Biochemist: Which surface does this minibinder cover on its target, the SMC-Scp complex subunit ScpB from the Patescibacteria group?

Target: MNSKQQKIESLLFYKNEPVSFSWLAKQLSLDTKDIQEEVYSMRDLYLDRGITLVITEDKVTLMTAEISQKMIEHLENSEDARDLSKQALETLAIILYNKKITKSELDYIRGVNSMFILRNLRMRGLIEKKVNVMDKRSPLYIATPELFAFLGIQSSDDLEYFEDAQEKLEEIQKQYQEEQAHDDL

Starting binder: MTVEEMEAILDALMDKLPSLIAAGDEVSDEEIARARAEQVAAAAQLQIMRVEERQRRRRRRRGGRRGRRR

In silico complex, binder last:
Amino acid sequence: MNSKQQKIESLLFYKNEPVSFSWLAKQLSLDTKDIQEEVYSMRDLYLDRGITLVITEDKVTLMTAEISQKMIEHLENSEDARDLSKQALETLAIILYNKKITKSELDYIRGVNSMFILRNLRMRGLIEKKVNVMDKRSPLYIATPELFAFLGIQSSDDLEYFEDAQEKLEEIQKQYQEEQAHDDL
Amino acid sequence: MTVEEMEAILDALMDKLPSLIAAGDEVSDEEIARARAEQVAAAAQLQIMRVEERQRRRRRRRGGRRGRRR
């Protein structure tokens, strides 16, 4: 790991949340393209580690590796589990009220990329991927029994305003699907 | 009600939960779970309102482009 990569790792660890490539470039006085190249090459340095880089088109962060998923699930099921962030609440609400949803539909409703929050929630055992028989390249995300226990409910039907909010969210999902059929966005 | 007002409601619900947990034995696990479910319901409502606002903004931009084509 070279000096640039060491500094990038330190900044990612310090921030402990997704950061943009432009922000990293500014902190290190480098071009954004140089930061992207260094971050991409750093992926191989985490192949057999308990942490990994999670990278989108414009952002990067350190997150726990998949090998730790079962251990993290057990920790989250303990009575000492941390509370939910605002982003987690917003994401879980959409998943619970729609019952099942793809990442692209979730991103549309949220207005932001859900890659990091979906991975976090899945690693915590609160949601899971399900095979989408209509399109195997677009997994469905659903709530787990652990989430229902965490909220003290038996199903999403037990949530307040469920019928009204469900109808509105179904309409939004339908409008998105119609727009995708007419426009290539 | 505005998006900002709904966000303030969610923020208030989130600030309340640490106090309930800190109260310990005086607050049941059922009360804590109910508070969490209330947060989720408020978050759903907020997301609906945000989508509706973005859709209204998108319709205004499309309407403006149509006006220029006249």

Structural biologist: A mostly helical surface, with hydrophobic residues such as Leu89, Ile94 and Leu151 flanked by charged ones. The binder's second helix lies along it, while its first sits by the target's Asp83 and Lys86. Every structure and binding verdict here is computed, not measured.

Biochemist: My colleague expects L17Q with A37Y to bind more poorly than the starting design. Do you agree?

Structural biologist: Yes, predicted binding is weaker. Gln17 still rests against the target's Asp83, and Tyr37 reaches further than alanine, meeting the target's Ile153 and Leu159 and hydrogen-bonding to nearby backbone. These contacts don't explain the decline.

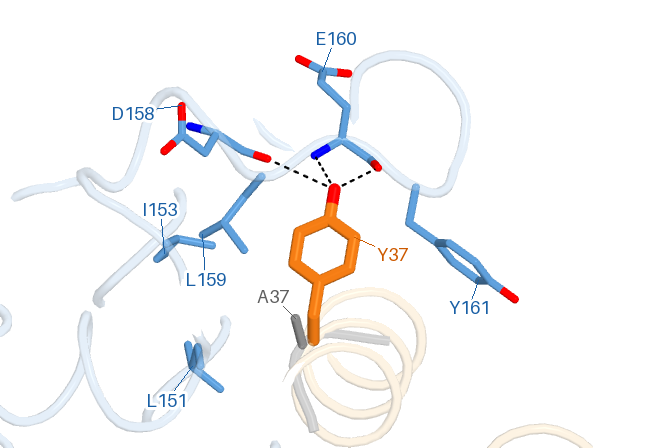
A37Y near the target's Ile153 and Leu159, with the old side chain gray, the new one orange and target residues blue. Here and below, any dashes link polar atoms that lie close in one sampled model; the text goes by what most predictions agree on, which may be fewer bonds.

Biochemist: Would L10D with R62G disrupt binding?

Structural biologist: No, modelled binding looks undisturbed. Binder position 10 trades packing against the target's Lys86 for a salt bridge, plausibly an even exchange. Position 62 has no lasting contact either way. We keep the starting design.

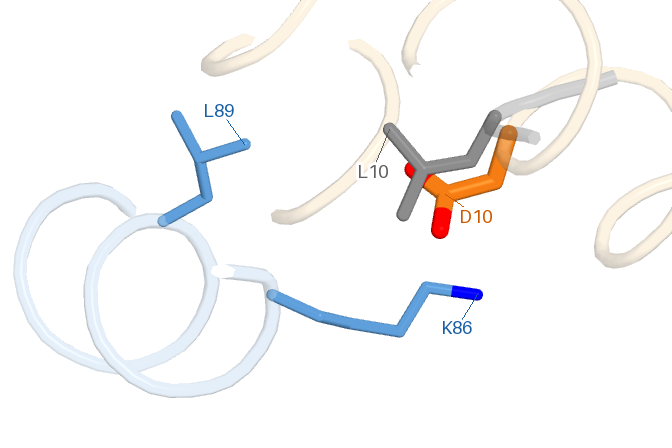
L10D beside the target's Lys86 and Leu89.

Biochemist: Good or bad for binding: E52D with R54P?

Structural biologist: Very bad, by prediction. The binder's Arg54 hydrogen-bonds to the backbone of the target's Tyr108 and Ile109; proline loses those bonds and probably distorts the helix too. Position 52 only grazes the target's Lys168 with either acid.

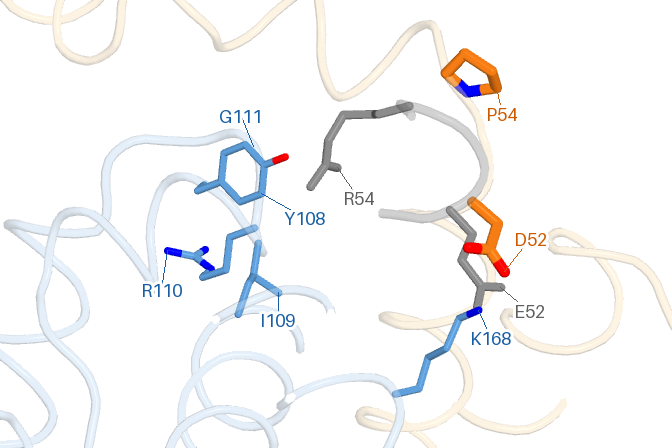
R54P and E52D with the target's Tyr108, Ile109 and Lys168.

Biochemist: With A33Q and A44W, would the binder hold on more firmly?

Structural biologist: Yes, more firmly in the prediction, making this the running best. Where alanine meets only the target's Tyr97, Trp44 also spans Ala93, Ile94, Ala165 and Leu169, a hydrophobic patch that seems suited to a large ring. The binder's Gln33 adds a hydrogen bond to the backbone of the target's Ala149, so either mutation may contribute.

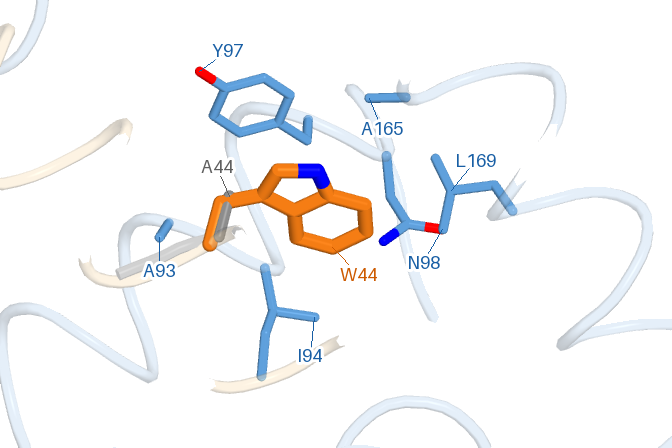
A44W among the target's Ala93, Ile94, Tyr97, Ala165 and Leu169.

Biochemist: Should Q33A, A41P and W44A together be considered a downgrade?

Structural biologist: Yes, a large predicted downgrade. The binder sits differently, and none of these positions keeps a stable contact. Since the starting design holds the original site with both alanines, the proline within the helix probably compounds the loss of Trp44 and Gln33.

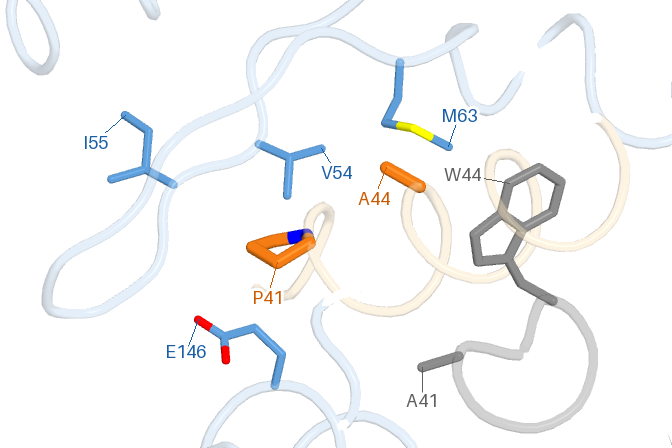
W44A and A41P, with the old binder laid onto the new pose, near the target's Val54, Ile55, Met63 and Glu146.

Biochemist: Is the R36F, R50E, E52D variant going to bind worse?

Structural biologist: Yes, far worse in the model. Phe36 gains hydrophobic neighbours, including the target's Leu89 and Leu147, and Asp52 keeps a salt bridge to the target's Lys168. But R50E removes the bridge to the target's Glu90 and puts an acid near it, a plausible cause. The binder's first helix also loses contacts with that nearby target lysine, Lys86.

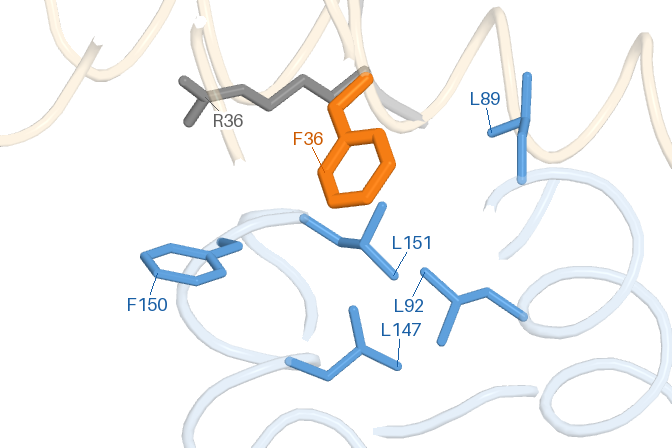
R36F among the target's Leu89, Leu147, Phe150 and Leu151.

Biochemist: Is my colleague right to expect poorer binding from M14S with I48T?

Structural biologist: No, predicted binding is comparable, and the running best stands. Ser14 gives up most of methionine's packing on the target's Lys86 and Leu89, while Thr48 still leans on the target's Lys168. Neither position seems to need its larger hydrophobic side chain.

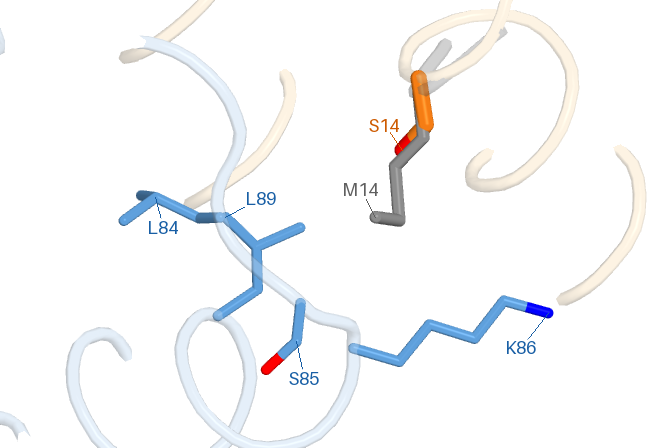
M14S near the target's Lys86 and Leu89.

Biochemist: Would E7N with R54K disrupt binding?

Structural biologist: No, it looks unchanged in the prediction, so neither is kept. Asn7 gains a hydrogen bond to the target's Lys86, while Lys54 loses arginine's bonds to the target backbone. Unless these offset each other, those bonds look dispensable, suggesting that helix distortion is the greater problem with R54P.

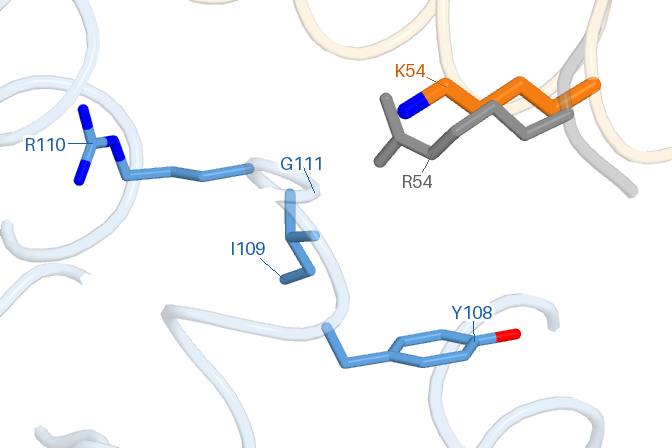
R54K beside the target's Tyr108, Ile109, Arg110 and Gly111.

Biochemist: Q55V with R58V: good or bad?

Structural biologist: Bad, with a steep predicted drop. The binder's Gln55 hydrogen-bonds to the target's Tyr108, and its Arg58 forms salt bridges with the target's Glu179 and Asp183. Neither valine holds a contact. This polar end of the site appears to need long, polar side chains, though the step can't say which matters more.

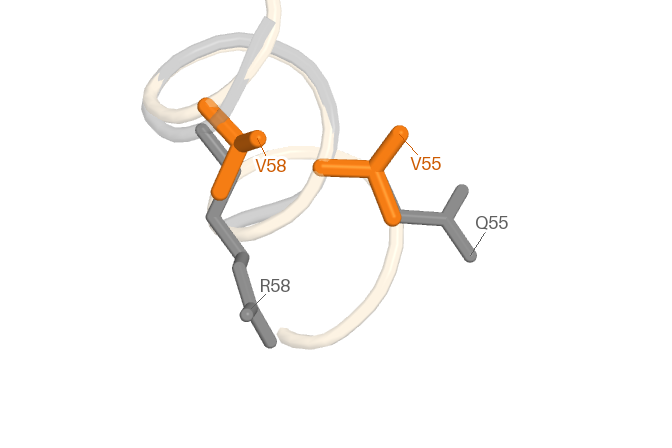
Q55V and R58V, with the old binder laid onto the new pose and no target residue close enough to draw.

Biochemist: Would D11S, A41S and R59F give a firmer hold?

Structural biologist: No, the modelled hold is about as firm, and the running best stays. Ser11 loses aspartate's salt bridge to the target's Lys86, while Ser41 gains a hydrogen bond to the target's Tyr97, perhaps compensating. Binder position 59 contributes little contact before or after.

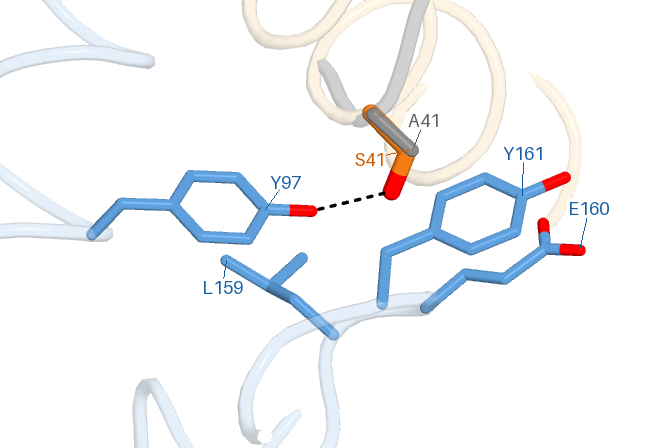
A41S near the target's Tyr97 and Tyr161.

Biochemist: Do W44E, I48F and Q55N amount to a downgrade?

Structural biologist: Yes, a severe one by prediction. The binder can't be placed reliably, so the new contacts are unknown. A charge where Trp44 covers the hydrophobic patch is a likely problem, but Phe48 might crowd its neighbours, and the shorter Asn55 might miss the target's Tyr108.

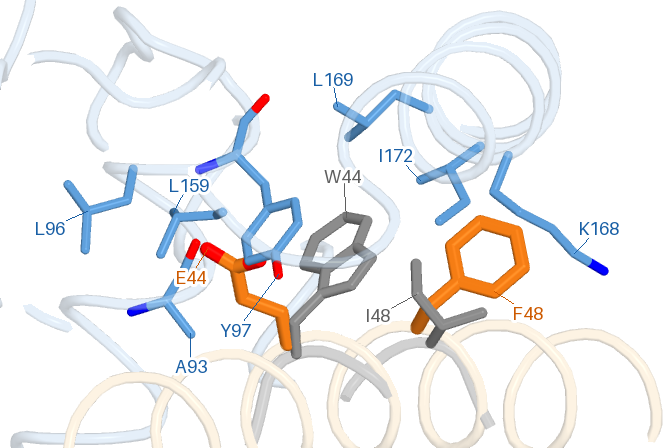
W44E and I48F, with the variant laid onto the earlier pose, near the target's Ala93, Tyr97, Lys168 and Leu169.

Biochemist: Will the P18D, I21R, Q47V variant bind worse?

Structural biologist: No, it is predicted to bind better and becomes the running best. Unlike isoleucine, Arg21 engages the target, forming a salt bridge with Asp83 and a hydrogen bond to Ala81's backbone. Val47 keeps glutamine's packing on the target's Glu90 and Ile94 without its hydrogen bond. Asp18 sits near the target's like-charged Asp83, so the gain may come despite it. No mutation is tested alone.

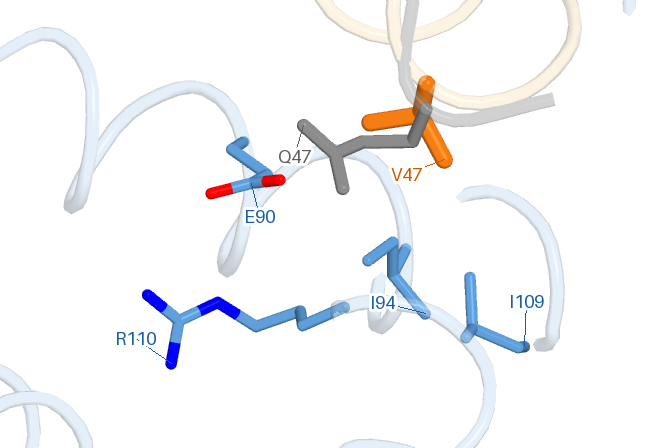
Q47V beside the target's Glu90 and Ile94.

Biochemist: My colleague suspects L17D with V51I binds more poorly. Your opinion?

Structural biologist: The prediction agrees: plainly weaker. Ile51 keeps valine's contacts with the target's Ile109 and Ile172 and adds Tyr108. Asp17 loses leucine's light contact with the target's Asp83 and brings another acid into that area. Both polar replacements of the binder's Leu17 occur in weaker variants, so leucine may support the binder's own fold, although each has a companion mutation.

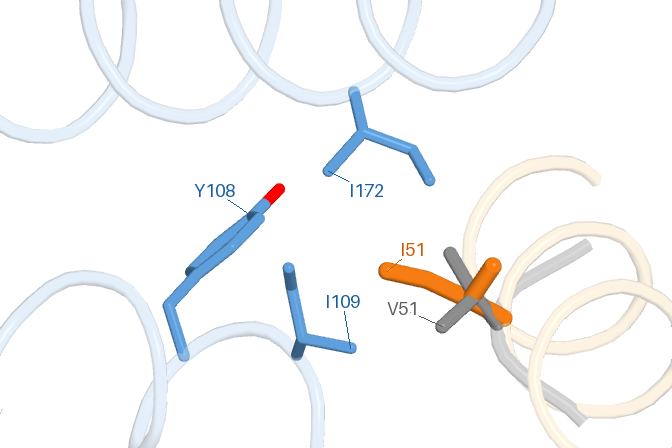
V51I among the target's Tyr108, Ile109 and Ile172.

Biochemist: Would M14L, D18K and A43F disrupt binding?

Structural biologist: Yes, predicted binding is badly disrupted, with no dependable placement. The binder's Ala43 lies against the target's Leu89, where phenylalanine may not fit. Position 14 tolerates serine in an earlier step, and Lys18 should complement the target's Asp83, so I suspect A43F most.

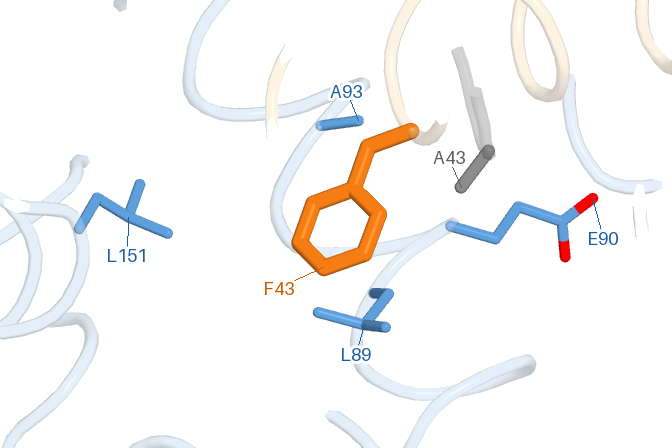
A43F near the target's Leu89, Glu90, Ala93 and Leu151.

Biochemist: Good or bad: A43K with R54G?

Structural biologist: Very bad in the prediction, and no trustworthy arrangement emerges. Lysine puts bulk and charge where alanine meets the target's Leu89, again suggesting limited room. Gly54 can't supply arginine's hydrogen bonds and may loosen the helix, so both could contribute.

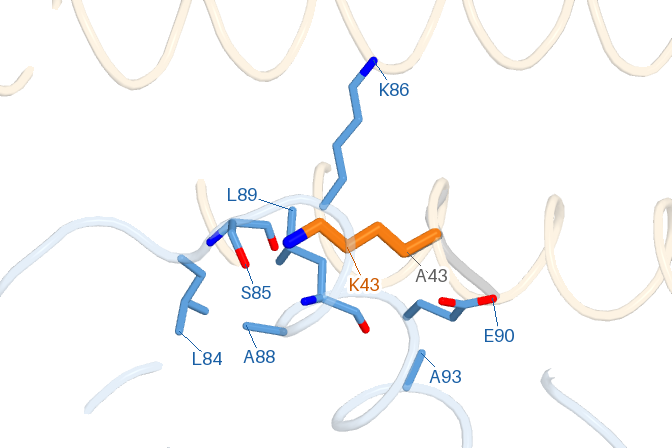
A43K, with the variant laid onto the earlier pose, near the target's Lys86, Leu89 and Glu90.

Biochemist: Which design is best overall?

Structural biologist: The one carrying A33Q and A44W plus P18D, I21R and Q47V. Its predicted binding is far better than the starting design's, and its interface is modelled with confidence.

Final binder: MTVEEMEAILDALMDKLDSLRAAGDEVSDEEIQRARAEQVAAAWQLVIMRVEERQRRRRRRRGGRRGRRR

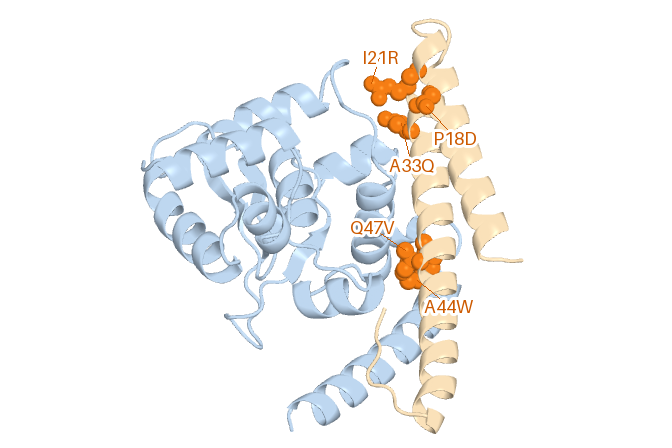
The final complex, with the target pale blue, the binder pale orange and side chains that differ from the start as orange spheres.

Biochemist: So what does this target want from a binder?

Structural biologist: The predictions favor a hydrophobic face on the binder's second helix: Trp44 over the target's Ile94, Tyr97 and Leu169, flanked by valines at binder positions 40, 47 and 51, with a small residue at 43. Around it, they favor polar side chains with reach: Arg21 for the target's Asp83, Gln33 for the backbone of the target's Ala149, and Gln55 and Arg58 for the target's Tyr108 and Glu179. Binder positions 7, 10, 11 and 14, near the target's Lys86, look more forgiving.

Since the mutations come in groups, each preference is an inference. The predictions argue against proline or glycine in the contacting stretch of the second helix, bulk at binder position 43, acids at 44 or 50, polar residues at 17, and valines at 55 and 58 together.